Side-chain changes in a nanobody modelled against a bacterial PPC domain protein

The starting design was a 117-residue nanobody, modelled with its CDR2 and CDR3 loops and part of its framework against a bacterial PPC domain-containing protein. All structures and effects on binding described here were computed, and none was measured. Residues are numbered sequentially along each chain, without an antibody numbering scheme.

Target sequence: MIIKRINQNQFLLRIEPEEELFTALLNFAKKYKINSGFFYGIGASKKCLIGRYNEKKKDYDWFEIKKQMEIGSLIGNLTLKENHHYLHIHATLGDKSLKAISGHLKELIVFPTCEIMFFAFKNKVKREFDEITNLFLIN

Starting nanobody: EVQLVESGGGLVQPGGSLRLSCAASGGISSSDEVGWFRQAPGKEREFVAAIIVRYDYTAYADSVKGRFTISADNSKNTAYLQMNSLKPEDTAVYYCAKSSEWGYADWGQGTLVTVSS

This is the structural model for those sequences.
């Protein structure tokens, strides 16, 4: 991953071919001692795991996509869950026919690139467990 | 529902070592977060360590860094906490917890660790 610091709290990130998005962002956050932030990006993927929340089971339905997709949008935040990093990311992905799918992201392998603008917060943003949804939500 | 069972607690002298295990009956995916927490008598439960194998991510409380090591073996559905250089202040009931993208935390019943001369 290529990291360019734009100013005190803003970074331009380039995730390189074959890198996994979550691993790369977590390594970046640890290296720069970032607890919380907001980010968005564009690029392409060769593989991802994407899902939607299913209220009946209070959990996600996961779908694996093993083909190359365009990342039309990638939007997320970094927060703290139980005093350690948690990434919440949604993506909209387009196929070769420009059909789009959208959902909650769990894994994404970059190819050939993913470019992310990252805004680091000074203050910690924490998540707490919510018994109604069975999720860790921003509180 | 996932059931978590801790084992490996006991009485140990200061400077000693223990290895805790957390067996998860529902399994542990490589993307799942597994954490260890502890509660000493009269104190609130506190974070000790967490691991997410898929992301090669580990985190530790400042009080245990360099002494404790968290690991997981997803093929055995088990997480471990290697505790070295134990101090009387490490005396507590130790709990494991599992969390995932769906966000709920499953907790074990705990295993007692006593560090005493």
């Amino acid at each position: 991953m290529i990291i360019k610091r734009i100013n005190q709290n803003q970074f331009l990130l380039r995730i390189e071919p074959e890198e996994e998005l979550f691993t790369a962002l977590l390594n970046f956050a640890k290296k720069y001692k970032i607890n919380s932030g907001f980010f968005y990006g564009i690029g392409a993927s060769k593989k991802c795991l994407i899902g939607r929340y299913n209220e009946k089971k209070k959990d996600y339905d996961w779908f694996e996509i093993k083909k190359q997709m365009e990342i039309g949008s990638l939007i997320g935040n970094l927060t703290l869950k139980e005093n350690h990093h948690y990434l919440h990311i949604h993506a909209t992905l387009g196929d070769k026919s420009l059909k789009a799918i959208s959902g909650h992201l769990k894994e994404l392998i970059v190819f050939p690139t993913c470019e992310i603008m990252f805004f680091a917060f000074k203050n910690k943003v924490k998540r707490e467990f919510d018994e109604i949804t069975n999720l860790f939500l921003i509180n | 529902e996932v059931q978590l069972v801790e084992s490996g607690g006991g009485l140990v002298q200061p400077g000693g070592s223990l290895r805790l295990s957390c067996a998860a009956s529902g399994g542990i995916s490589s993307s799942d977060e597994v954490g260890w927490f502890r509660q000493a008598p009269g104190k609130e439960r506190e974070f000790v360590a967490a691991i997410i194998v898929r992301y090669d991510y580990t985190a530790y409380a400042d009080s245990v860094k360099g002494r404790f090591t968290i690991s997981a073996d997803n093929s055995k559905n088990t997480a471990y906490l290697q505790m070295n250089s134990l101090k009387p202040e490490d005396t507590a009931v130790y709990y494991c917890a599992k969390s995932s993208e769906w966000g709920y935390a499953d907790w074990g019943q705990g295993t007692l660790v006593t560090v005493s001369s």

In CDR2, Y55 and Y57 lay against the target helix bearing F22, L26 and K30, while R54 formed a salt bridge with target E107. The nanobody's E33, F47 and A50 gathered around target H84, with E33 also pairing with target K81 and F37 touching target E82. CDR3 stretched across the target's K81, W62, D59 and F129. Each mutant was made from, and compared with, the working design, meaning the best one found up to that point.

The mutation S99→Y, in CDR3, was predicted to stabilize the complex. Serine had made a hydrogen bond to target K81, whereas tyrosine packed against target E82 and F136. The ring probably reached surface that a short side chain left uncovered. This mutant became the working design.

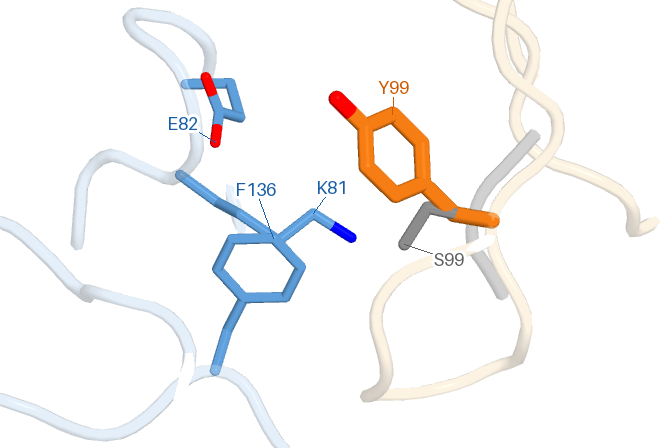
S99→Y near target K81, E82 and F136, with the old side chain in gray, the new one in orange and target residues in blue. Dashes in these pictures mark polar contacts in a single prediction; some don't hold up in repeat predictions, and the text doesn't count them.

With Y99→R + E101→W, both in CDR3, computed binding went down sharply. The mutant could not be placed reliably on the target, so its contacts were unknown. It gave up the ring that lay on target E82 and F136, along with a glutamate that packed against target W62 and K106. A positive charge near the target's lysines or the bulk of tryptophan may have been responsible, but the two could not be separated.

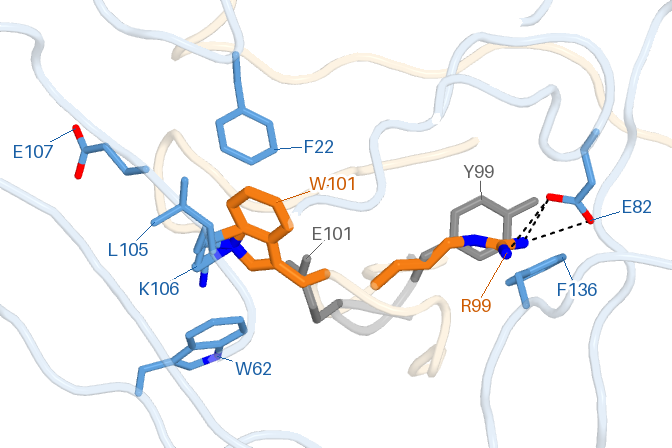
Y99→R + E101→W, with target residues including W62, E82, K106 and F136.

Y57→I, in CDR2, greatly reduced predicted binding and left the docking uncertain. The tyrosine had packed against target L26, K30, H84 and H85, hydrogen bonding to both the side chain and backbone of H85. Isoleucine is shorter, branched and nonpolar, and presumably could not bridge the helix and the histidine-bearing strand in the same way. Y57 was retained.

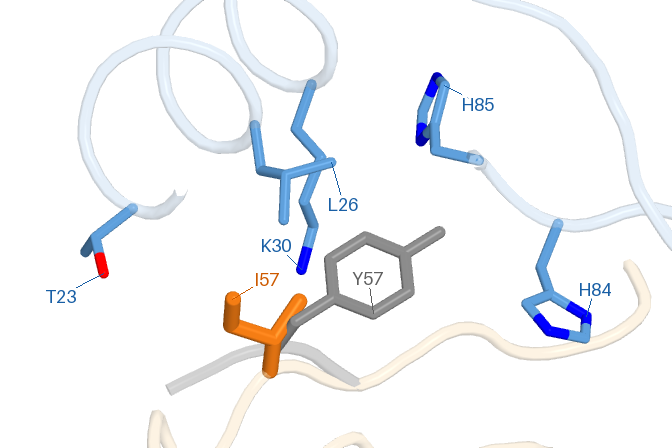
Y57→I laid onto the working design's pose, beside target L26, K30, H84 and H85.

The CDR2 pair Y55→W + T58→Y was predicted to destabilize the complex severely, and no dependable binding arrangement emerged. Y55 had rested on target F22 and L26 and hydrogen bonded to the backbone of target K106, while T58 bonded through its own backbone to target K30. Both replacements were larger, so crowding was plausible, although neither could be blamed individually.

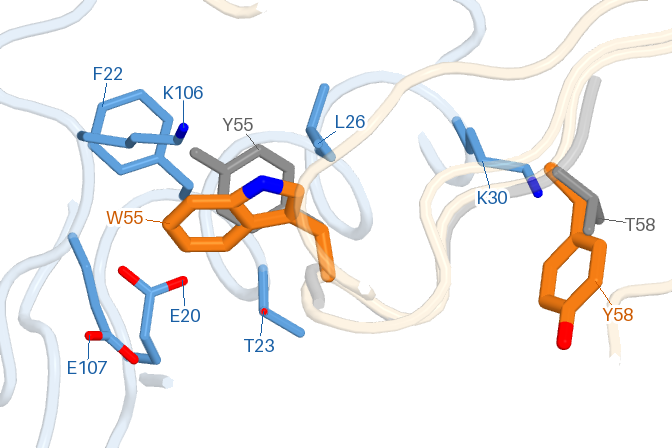
Y55→W + T58→Y laid onto the working design's pose, near target F22, L26, K30 and K106.

Predicted binding was improved by W102→G in CDR3. In the working design, the tryptophan had packed against target Y60, Y86, H88, H104 and L135 and hydrogen bonded to H104. Glycine surrendered all of these but kept a backbone-to-backbone hydrogen bond with target F136, and the nanobody's E101 now packed against H104. The contacts alone hardly explained the gain, though removing the indole may have let the loop settle with less strain. The mutation joined Y99 in the working design.

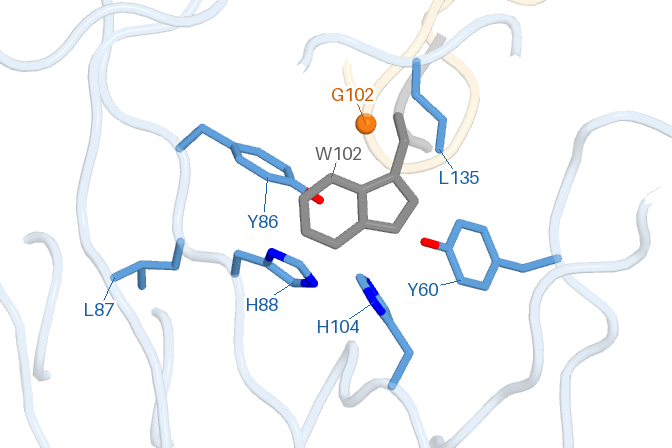
W102→G, with target Y60, Y86, H88, H104 and L135.

Computed binding fell steeply with Y57→F, and the position of the nanobody became doubtful. Phenylalanine kept the ring that had lain against target L26, K30 and H84 and lacked only the hydroxyl. Taken with the isoleucine mutant, this suggested that hydrophobic packing was insufficient here and that hydrogen bonding to target H85 mattered.

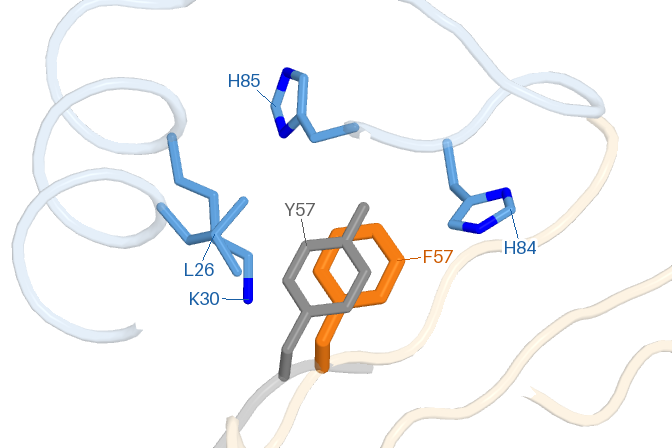
Y57→F among target L26, K30, H84 and H85.

Y55→T, tested alone, strongly reduced predicted binding. Threonine touched target T23 in place of the tyrosine's packing on E20, F22 and L26 and its hydrogen bond to the K106 backbone. Elsewhere, the nanobody's R54 gained a salt bridge with target E20, while its E101 lost one with target K106. Threonine also carries a hydroxyl, but apparently on too short a side chain to serve the same purpose.

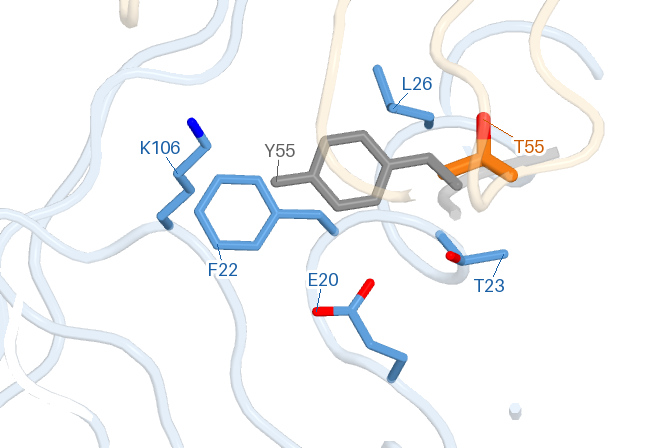
Y55→T beside target E20, F22, T23, L26 and K106.

For Y55→D + Y104→T, a large destabilization was predicted, with no trustworthy placement on the target. Besides losing the CDR2 ring on target F22 and L26, this mutant removed a CDR3 tyrosine that packed against target F129 and F136 and hydrogen bonded to target E82. Two separate aromatic patches were changed at once, so their shares in the loss were unresolved.

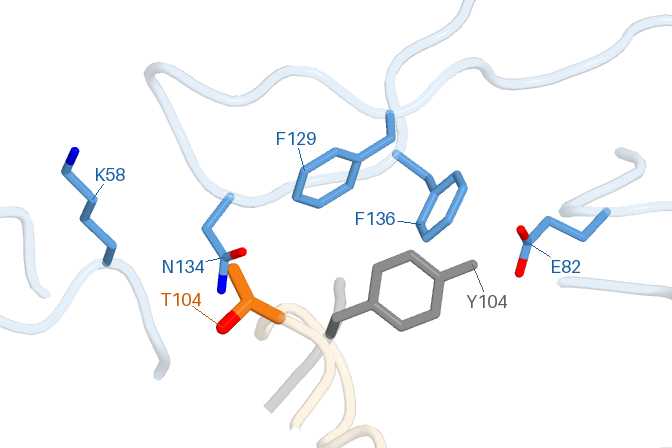
The Y104→T mutation laid onto the working design's pose, near target E82, F129, N134 and F136.

Y55→V + Y99→D likewise sent computed binding far down and gave no well-defined complex. Valine could offer target F22 and L26 a small hydrophobic surface but could not hydrogen bond to the K106 backbone. Aspartate replaced a ring that by then packed against target K81 and F136 and hydrogen bonded to E82, a carboxylate that might repel it. Either mutation could have accounted for the result.

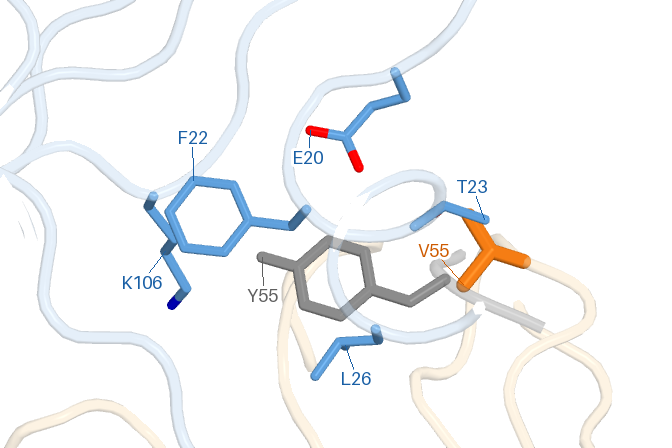
The Y55→V mutation, with target E20, F22, T23, L26 and K106.

Predicted binding was reduced by Y99→T. Threonine only grazed target K81 and lost the contacts with F136 and E82, and a new hydrogen bond from the nanobody's S100 to target D59 did not make up the difference. As with the original serine, a small hydroxyl-bearing residue seemed unable to span this site, and Y99 stayed.

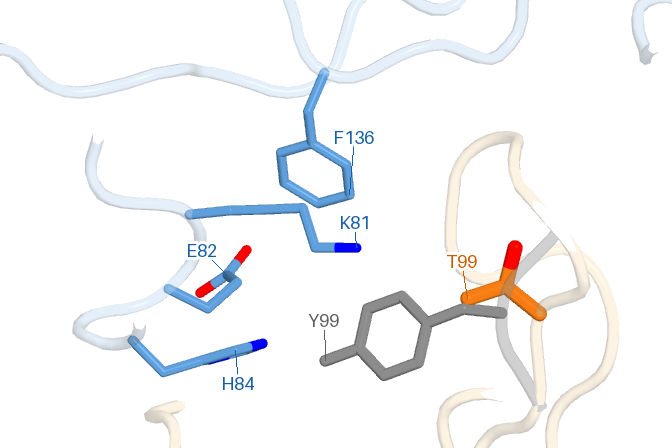
Y99→T near target K81, E82, H84 and F136.

Y57→R was predicted to destabilize the complex markedly, leaving its geometry unsettled. Arginine has length and can donate hydrogen bonds, but it would bring a flexible, positively charged group next to target K30. With isoleucine and phenylalanine also disfavored, the site between target L26 and H85 appeared to need both a flat ring and a polar tip.

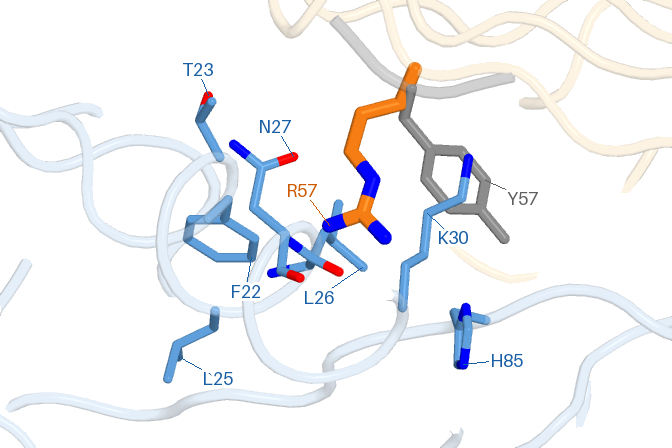
Y57→R laid onto the working design's pose, beside target L26, N27, K30 and H85.

Computed binding went down with R54→Q in CDR2. Arginine had packed against target E107 and formed a salt bridge with it, while its backbone hydrogen bonded to target T23. Glutamine kept only a hydrogen bond to E107, and the salt bridge between nanobody E101 and target K106 also disappeared. A neutral amide was probably a poorer partner for this acidic spot, so arginine was kept.

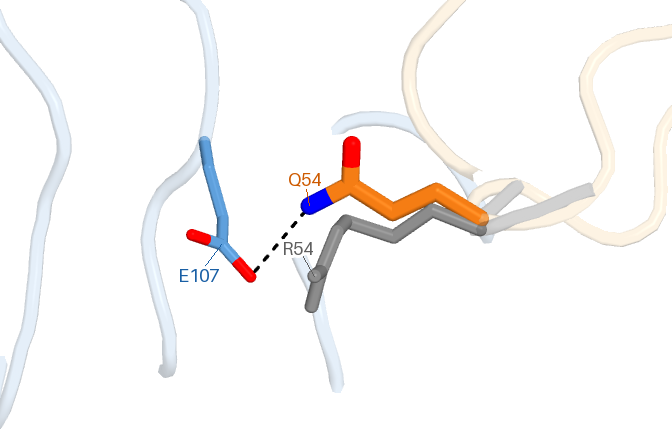
R54→Q next to target E107.

Y55→D on its own greatly reduced predicted binding, and the nanobody could not be positioned with any certainty. Aspartate removed the ring from target F22 and L26 and introduced a negative charge near target E20. This mutation was therefore enough to cause a large loss without Y104→T, and the earlier double mutant revealed little about position 104.

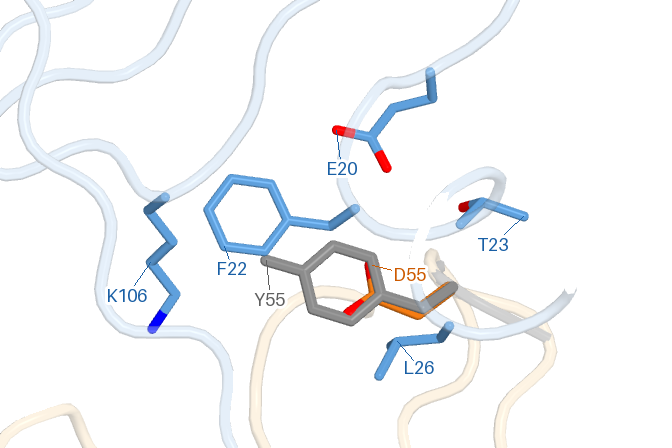
Y55→D laid onto the working design's pose, near target E20, F22, L26 and K106.

The CDR3 pair E101→G + A105→K was predicted to stabilize the complex. Glutamate had packed against target Y60, W62 and H104, hydrogen bonded to Y86 and H104 and formed a salt bridge with K106, whereas glycine only brushed target D59, Y60 and L135. Alanine had made no lasting contact, but lysine formed a salt bridge with target D59, packed against it and hydrogen bonded to the backbones of target K57 and K58.

The effects spread further. In CDR1, S31 packed against target K106 and D32 took over the salt bridge to it, while Y99 reached target Y86. G102 lost its backbone bond to target F136, and Y104 left target F129. The lysine may have supplied a new anchor while glycine let the loop rearrange, but neither was tested alone. Both entered the working design.

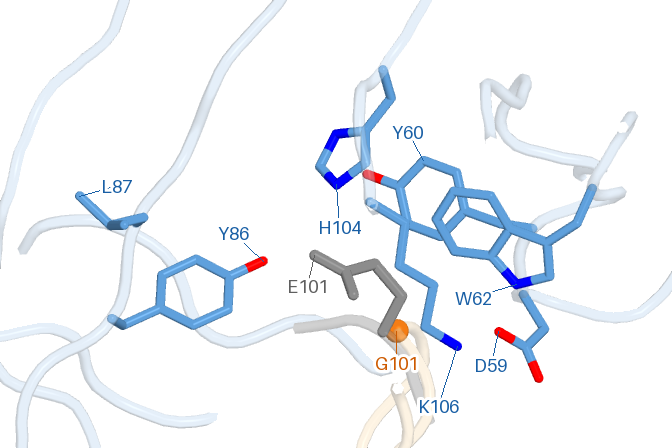
The E101→G mutation, with target D59, Y60, W62, Y86, H104 and K106.

With Y104→F, computed binding dropped substantially. The tyrosine had hydrogen bonded to target K81 and packed against F136, whereas phenylalanine packed against target H84. The nanobody's F47 also lost contact with target E82, and G102 lost its backbone hydrogen bonds to target D59 and N134. The hydroxyl may thus have held the ring, and the loop around it, in position.

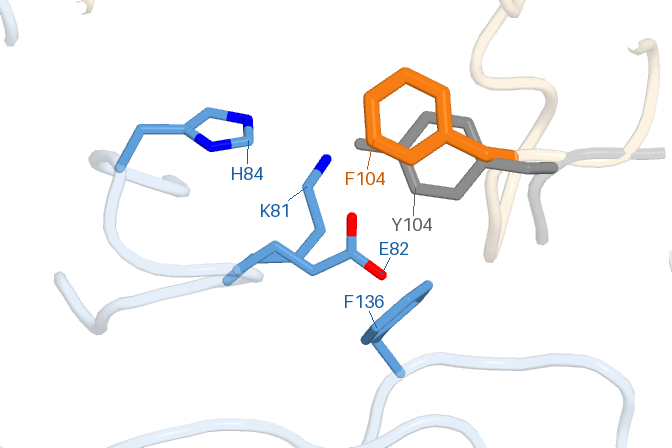
Y104→F among target K81, E82, H84 and F136.

The best design overall carried S99→Y + E101→G + W102→G + A105→K, all in CDR3. Its predicted binding was greatly improved over the start, and its interface was modelled with confidence.

Final nanobody: EVQLVESGGGLVQPGGSLRLSCAASGGISSSDEVGWFRQAPGKEREFVAAIIVRYDYTAYADSVKGRFTISADNSKNTAYLQMNSLKPEDTAVYYCAKYSGGGYKDWGQGTLVTVSS

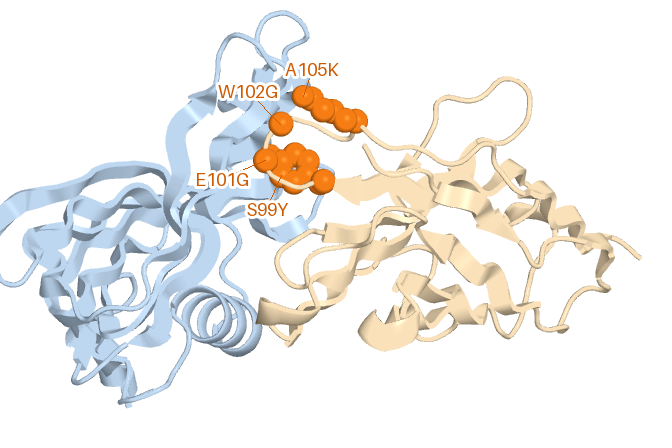
The final complex, with the target in pale blue, the nanobody in pale orange and the mutated side chains as orange spheres.

Against this target, the predictions favored a nanobody with tyrosines at 55 and 57, packing on the target helix around L26 and hydrogen bonding to the K106 backbone and H85, respectively. They favored two more at 99 and 104, covering target K81 and F136, and arginine at 54 opposite target E107. Glycine was preferred to tryptophan at 102, and glycine at 101 together with lysine at 105 gave an arrangement in which the lysine paired with target D59 and the loop backbone bonded to target D59 and N134. The nanobody's E33, F37, F47 and A50 lay against the target's K81, E82 and H84 patch, but were never varied.

The changes to avoid, by the same predictions, were small or acidic residues at 55, a short side chain at 99, loss of the charge at 54, isoleucine or arginine at 57, and removal of the hydroxyl at 57 or 104. The modelled surface suited rings with a hydrogen-bonding tip, complementary charges around them, and little bulk in the middle of CDR3.